A tyrosine at the end of a strand, just ahead of a loop, marks this site on the target, an AsnC/Lrp ligand binding domain-containing transcription regulator from Nitrososphaerota. The binder is a nanobody of 120 residues. All structures and binding effects here are computed, not measured.

Target sequence: MQVAYALLTVEPGHEEETLAELKRIENVKETYRVYGVYDIVVRIEAENHEKLRAIISKIRHIQRIRSTTTLIVWE

Starting binder: DVQLVESGGGLVQAGGSLGLSCAASGTSISRGFVGWYRQAPGKQREMVATSLAPGVTIYADSAKGRFTISRDNAKNTVYLQMNSLKPEDTAVYYCNYQLLRPGGPAKPYWGQGTQVTVSS

In silico complex, binder last:
């Protein structure tokens, strides 16, 4: 089991629609709008590194996301 | 009511170290993200370090390698160890707690701040 947090910045005014798209991704377990440098934080749980990379790729293809930073949690 | 009380600020020479702490009451910090922000005169408040969960942390580039955030959920306290301090680290340091709310914006709480002054 691999856990990661994706830290996202989103085009202003598009945070809610981006949250909705993120929630439709199966391995995305938690989504939060946050204060600070990032707009959205996502917790991802995947079976392995290959699956994790695929989920991050799906997130990166969401239209209104301006940047993605990934923090992998080592178990 | 949620309260955050910072301590540990002060005057330190460049190259020195300083430890900050923030005691929370009225909430459990395990329910959210906790961190440290700072604001220098004439500048916007900026993130220094954030703890998303035990062992899961974010640092501003200016803090990487020099600062360490930690949290103690049992003591409801968050810490910032600052090493190799520089004059540009001079600022008021604020404890921040972001109460996580599903689907909605996190609700931020702020402490009053503690002054850190780094002399050359």
């Amino acid at each position: 089991m691999q856990v990661a947090y994706a830290l996202l910045t989103v085009e202003p005014g598009h945070e809610e629609e981006t949250l909705a798209e993120l929630k439709r991704i199966e391995n995305v377990k938690e989504t939060y709008r946050v204060y600070g440098v990032y707009d959205i934080v996502v917790r991802i749980e995947a079976e392995n590194h290959e699956k994790l990379r695929a989920i991050i790729s799906k997130i990166r293809h969401i239209q209104r996301i301006r940047s993605t930073t990934t923090l992998i949690v080592w178990e | 009511d949620v309260q955050l009380v910072e301590s540990g600020g002060g005057l330190v020479q460049a190259g020195g170290s300083l430890g900050l702490s923030c005691a929370a009451s009225g909430t459990s910090i395990s329910r959210g993200f906790v961190g440290w922000y700072r604001q220098a005169p004439g500048k916007q408040r900026e993130m220094v370090a954030t703890s998303l969960a035990p062992g899961v942390t974010i640092y501003a580039d200016s803090a990487k390698g020099r600062f360490t955030i930690s949290r103690d959920n049992a003591k409801n306290t968050v810490y910032l160890q600052m090493n190799s301090l520089k004059p540009e680290d001079t600022a008021v340091y604020y404890c921040n707690y972001q109460l996580l709310r599903p689907g909605g914006p996190a609700k931020p709480y702020w402490g009053q701040g503690t002054q850190v002054t780094v002399s050359s």

Numbering runs sequentially along each chain, without an antibody scheme. The landmark tyrosine is target Tyr35, which meets the binder's CDR3 and framework. Every mutation is in the binder, and each variant is built on and compared with the baseline, the best design so far.

## Variant 1: V56N

Val56 in CDR2 rests against target Tyr5 and Val73. The V56N variant is predicted to bind less tightly than the baseline and is dropped. No reliable pose emerges, possibly because a polar amide suits this greasy patch poorly.

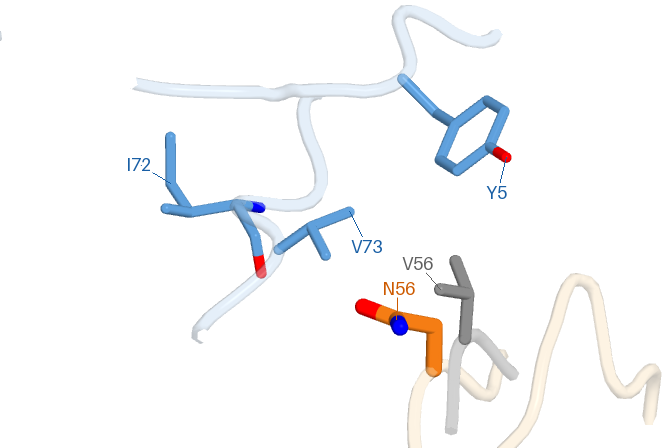
V56N near target Tyr5, Ile72 and Val73, with the old side chain gray, the new one orange and target residues blue. These views use one predicted model apiece and draw its polar contacts as dashes; some don't hold up in repeat predictions, and the text doesn't count them.

## Variant 2: I58V

Ile58 in CDR2 contacts target Leu7, Tyr38 and Leu71. Adding I58V should make binding tighter, and it joins the baseline. Valine, one carbon shorter, keeps only Leu7. It may fit more comfortably, but the contacts alone do not explain the gain.

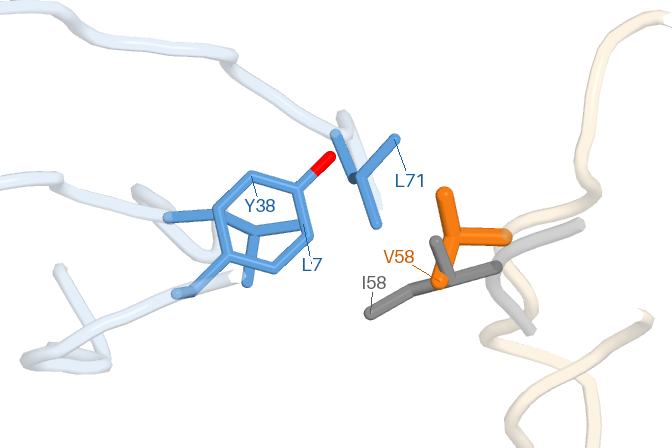
I58V with target Leu7, Tyr38 and Leu71.

## Variant 3: F33Y, T57S, G103R

Phe33 in CDR1 lies against target Val34 and Val41, Thr57 in CDR2 grazes Leu71, and Gly103 in CDR3 has no lasting partner. Carrying F33Y, T57S and G103R, the binder far outperforms the baseline in predicted binding, and all three are kept. Their contacts are essentially unchanged, while binder Ala106 loses target Val34. Nothing here explains the gain or singles out one mutation.

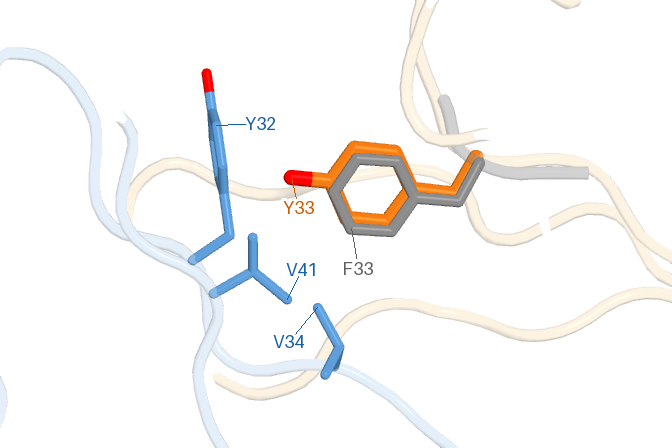
F33Y with target Tyr32, Val34 and Val41.

## Variant 4: G104D

Gly104 in CDR3 brushes target Glu16 and Arg33. The G104D variant is predicted to bind far less tightly and is set aside. Aspartate finds no steady partner. Its charge may be unwelcome near Glu16, or the loop may need glycine's flexibility.

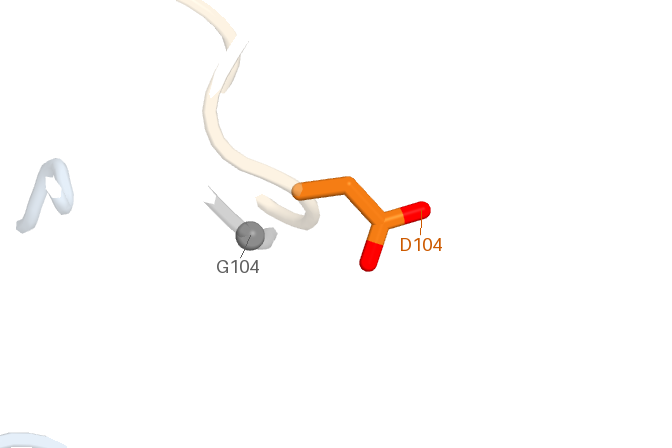
G104D, with the old binder overlaid on the new pose and no target residue close enough to draw.

## Variant 5: L100W

Leu100 in CDR3 leans on target Tyr32. Adding L100W should make binding much weaker, so leucine stays. The variant has no trustworthy pose. The space beside Tyr32 may suit leucine's shape and leave little room for an indole.

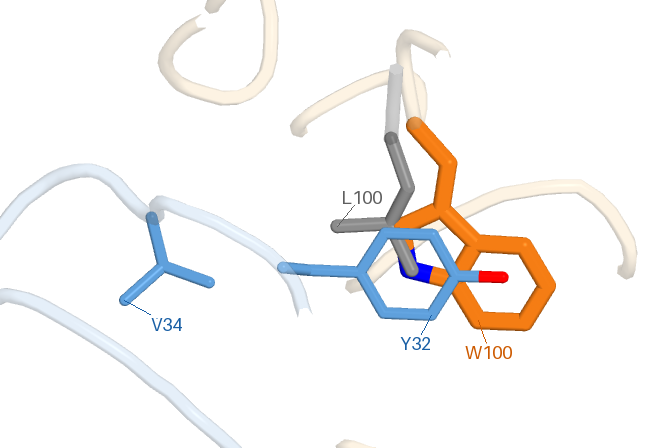
L100W overlaid on the earlier pose, with target Tyr32 and Val34.

## Variant 6: P108V

Pro108 in CDR3 sits against target Tyr35. With P108V, the binder outperforms the baseline in predicted binding and replaces it. Valine keeps the Tyr35 contact, while binder Leu52 loses target Leu7. The branched side chain may cover the ring better, or removing proline may relax the backbone.

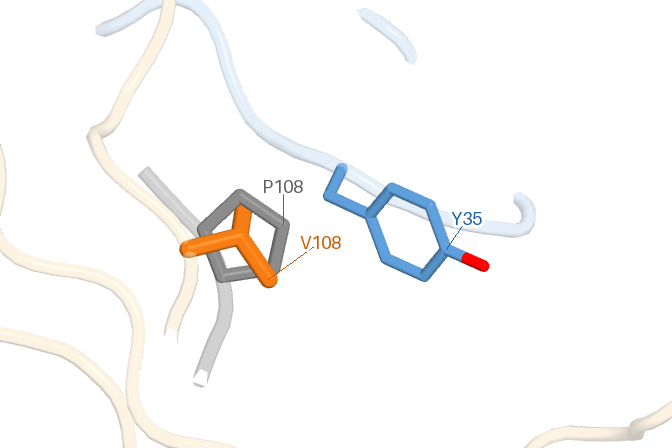
P108V with target Tyr35.

## Variant 7: Y33N

Binder Tyr33 covers target Val34 and Val41. The Y33N variant is expected to bind far less tightly than the baseline and is discarded. Its placement is uncertain, but a short polar side chain probably cannot replace a ring over these valines.

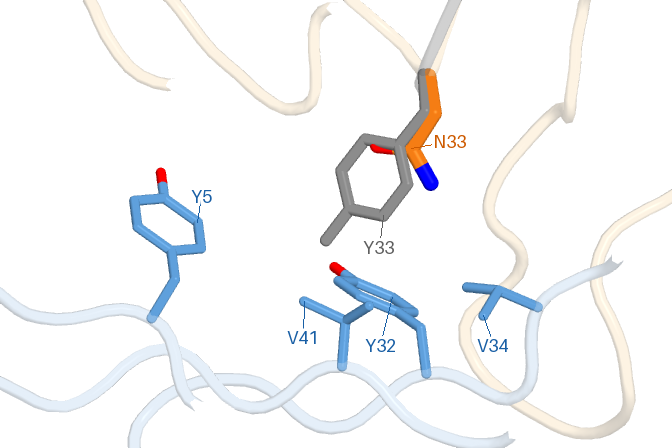
Y33N overlaid on the earlier pose, with target Tyr5, Tyr32, Val34 and Val41.

## Variant 8: L100I, R103Y, P105I

In CDR3, Leu100 contacts target Tyr32, Arg103 skims Lys23, and Pro105 rests on Arg33. Adding L100I, R103Y and P105I should weaken binding greatly, so none is kept. No dependable pose results. Altered branching, lost charge or lost proline rigidity could each unsettle the loop.

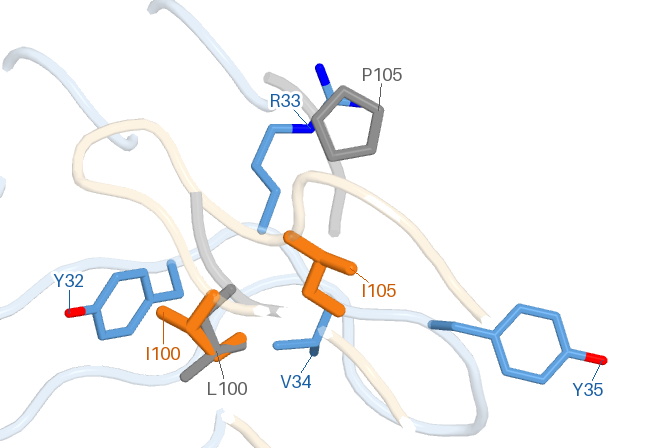
P105I and L100I overlaid on the earlier pose, with target Tyr32, Arg33, Val34 and Tyr35.

## Variant 9: Y33V

Binder Tyr33 again starts against target Val34 and Val41. Carrying Y33V, the binder underperforms the baseline in predicted binding, and tyrosine stays. Valine makes no stable contact. Binder Met47 gains target Val37 and Leu52 trades Tyr5 for Leu7, while Val56 loses Val73 and Ala106 loses its backbone hydrogen bond to Arg33. Hydrophobicity seems insufficient without a ring's reach.

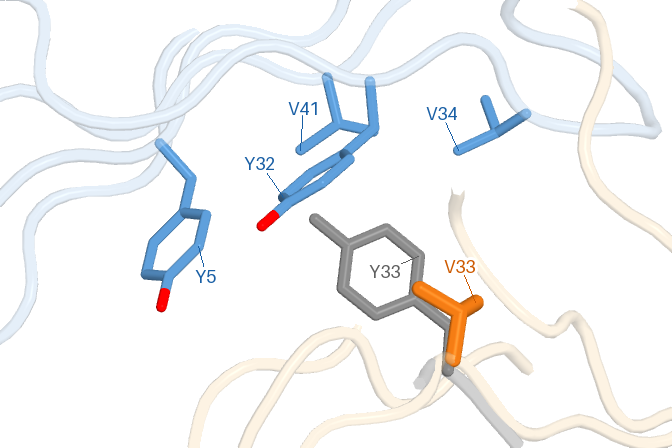
Y33V with target Tyr5, Tyr32, Val34 and Val41.

## Variant 10: V58Y, Q98L, L100W

Binder Val58 touches target Leu7 and Leu100 touches Tyr32, while Gln98 in CDR3 lies against Tyr35 and hydrogen-bonds to its backbone. The V58Y, Q98L, L100W variant is predicted to bind far less tightly and is dropped. It cannot be placed reliably. Leucine's side chain cannot make the glutamine's hydrogen bond, but L100W alone already carries a large penalty, so the other effects remain unknown.

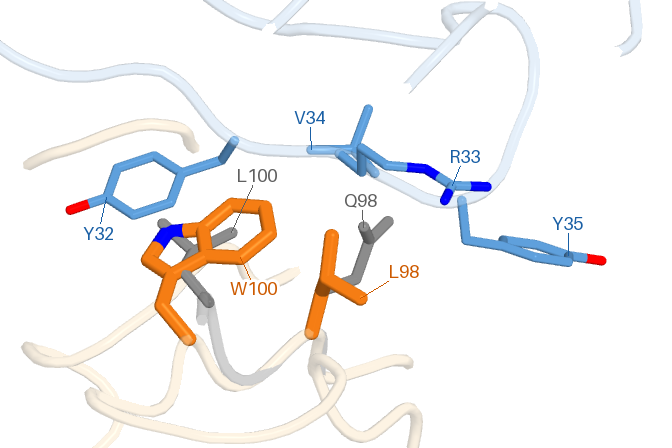
L100W and Q98L overlaid on the earlier pose, with target Tyr32, Arg33, Val34 and Tyr35.

## Variant 11: L100I, G104P, V108S

Binder Leu100 meets target Tyr32, Gly104 lightly touches Glu16 and Arg33, and Val108 meets Tyr35. Adding L100I, G104P and V108S should make binding much weaker, and the baseline stands. The pose is unresolved. Proline restricts the backbone and serine gives up nonpolar surface, but neither can be separated from L100I.

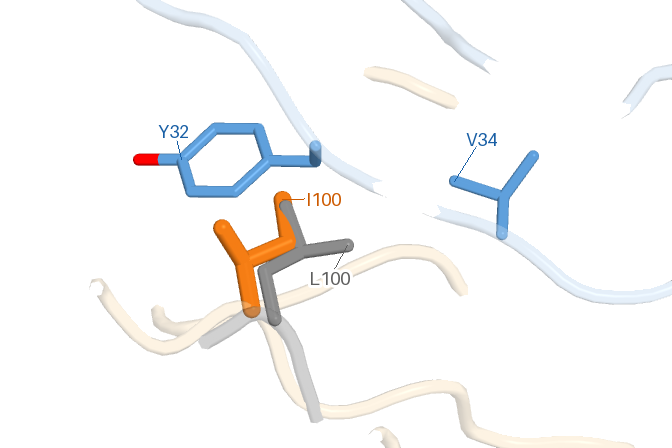
L100I overlaid on the earlier pose, with target Tyr32 and Val34.

## Variant 12: Y33F, A53S, R103G

Binder Tyr33 covers target Val34 and Val41, Ala53 in CDR2 grazes Tyr5, and Arg103 grazes Lys23. With Y33F, A53S and R103G, the binder falls far below the baseline in predicted binding and is set aside. Phe33 and Ser53 keep those contacts, and Gly103 has none that persist. Two mutations reverse parts of variant 3, suggesting that Tyr33 or Arg103 matters, though A53S clouds the inference.

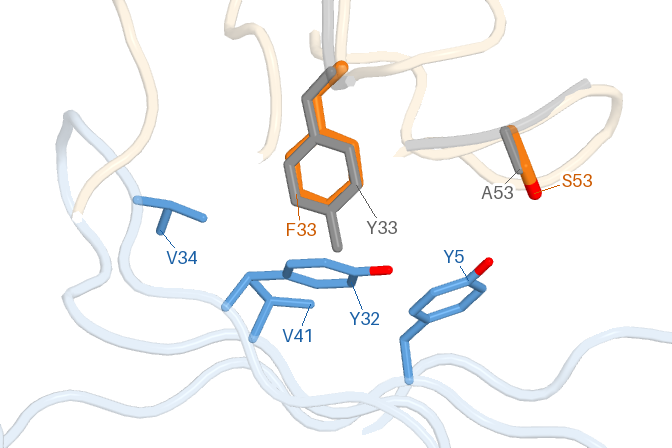
Y33F and A53S with target Tyr5, Tyr32, Val34 and Val41.

## Variant 13: A53E, P54K, Q98N

Binder Ala53 brushes target Tyr5, neighboring Pro54 has no steady partner, and Gln98 engages Tyr35. The A53E, P54K, Q98N variant is expected to bind far less tightly and is not kept. Glu53 contacts and hydrogen-bonds to Tyr5, and Lys54 stays free. Binder Met47 and Val56 gain target Val37 and Leu71, respectively. Asn98 retains the backbone hydrogen bond, but both it and framework Tyr37 stop packing against target Tyr35, which may outweigh the new contacts.

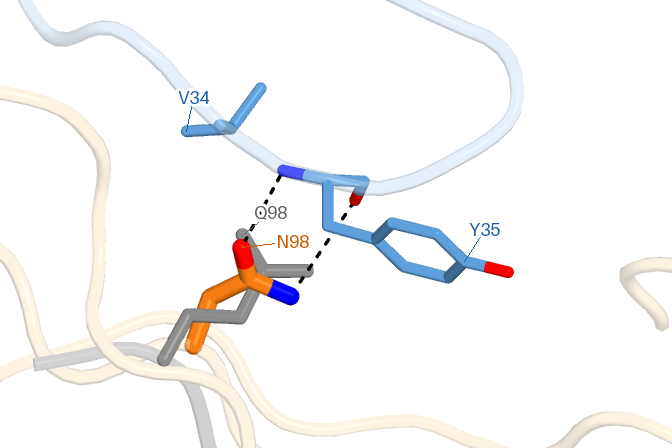
Q98N with target Val34 and Tyr35.

## Variant 14: Y33W, V58I, P102D

Binder Tyr33 contacts target Val34 and Val41, Val58 contacts Leu7, and the backbone of Pro102 in CDR3 hydrogen-bonds to Lys23. Adding Y33W, V58I and P102D should weaken binding sharply, so the baseline holds. Trp33 keeps both valines and reaches Leu7, while Ile58 moves to Tyr38 and Leu71. Asp102 loses the hydrogen bond and only skims Lys23 and Tyr32. Crowding or the lost bond could contribute, and V58I undoes an earlier gain.

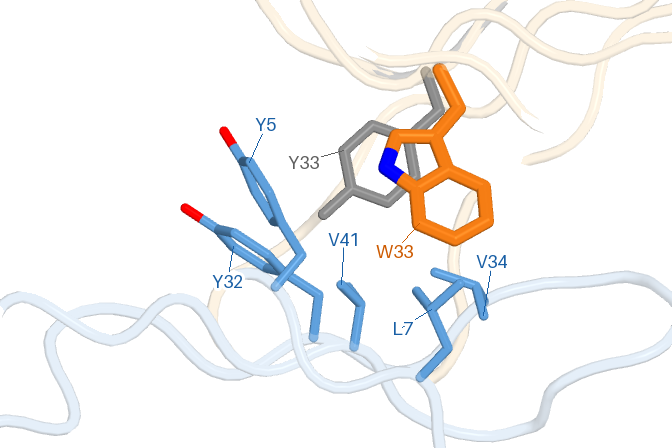
Y33W with target Tyr5, Leu7, Tyr32, Val34 and Val41.

## Variant 15: V108A

Binder Val108 rests on target Tyr35. Carrying V108A, the binder underperforms the baseline in predicted binding, so valine stays. Alanine still touches Tyr35 but probably covers less of it. Since alanine also frees the backbone, valine's advantage over proline may owe something to its shape.

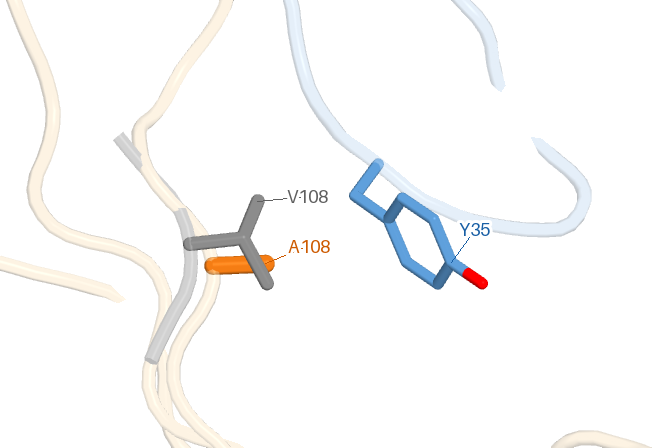
V108A with target Tyr35.

## Variant 16: A53T, Q98V, A106R

Binder Ala53 grazes target Tyr5, Gln98 holds Tyr35, and Ala106 in CDR3 shares a backbone hydrogen bond with Arg33. The A53T, Q98V, A106R variant is predicted to bind far less tightly and is dropped. No credible pose emerges. Valine lacks the amide that bonds to Tyr35, and the new arginine may repel Arg33, but neither cause is isolated.

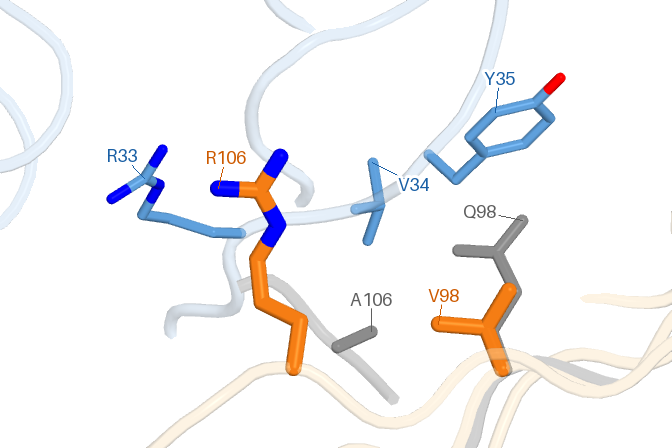
A106R and Q98V overlaid on the earlier pose, with target Arg33, Val34 and Tyr35.

## The resulting design

Variant 6 is the best overall, carrying F33Y, T57S, I58V, G103R and P108V. Its modelled interface is confident, and it is predicted to bind far better than the starting binder.

Final binder: DVQLVESGGGLVQAGGSLGLSCAASGTSISRGYVGWYRQAPGKQREMVATSLAPGVSVYADSAKGRFTISRDNAKNTVYLQMNSLKPEDTAVYYCNYQLLRPRGPAKVYWGQGTQVTVSS

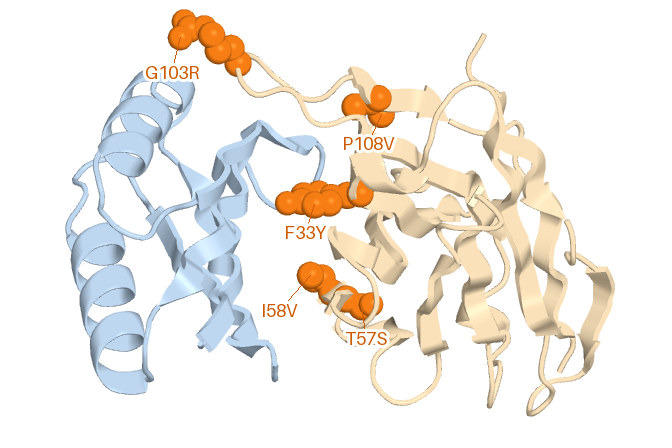
The final complex, with the target pale blue, the binder pale orange and side chains that differ from the start as orange spheres.

## What this target wants

The predictions favor close cover of the target strand from Tyr32 to Tyr35. Binder Tyr37, Gln98, Val108 and Trp110 surround Tyr35, with glutamine bonding to its backbone and valine preferred to proline or alanine at 108. Position 33 favors an aromatic ring over target Val34 and Val41, with tyrosine in the best design. In CDR2, nonpolar Leu52 and Val56 meet target Tyr5, and valine is preferred to isoleucine at 58, beside Leu7.

In CDR3, the predictions favor keeping Leu100 against target Tyr32, Pro105 against Arg33, and the backbone hydrogen bonds from Pro102 to Lys23 and Ala106 to Arg33, though the evidence for 102, 105 and 106 comes only from combined mutations. They disfavor small side chains at 33, asparagine at 56, tryptophan at 100 and aspartate at 104.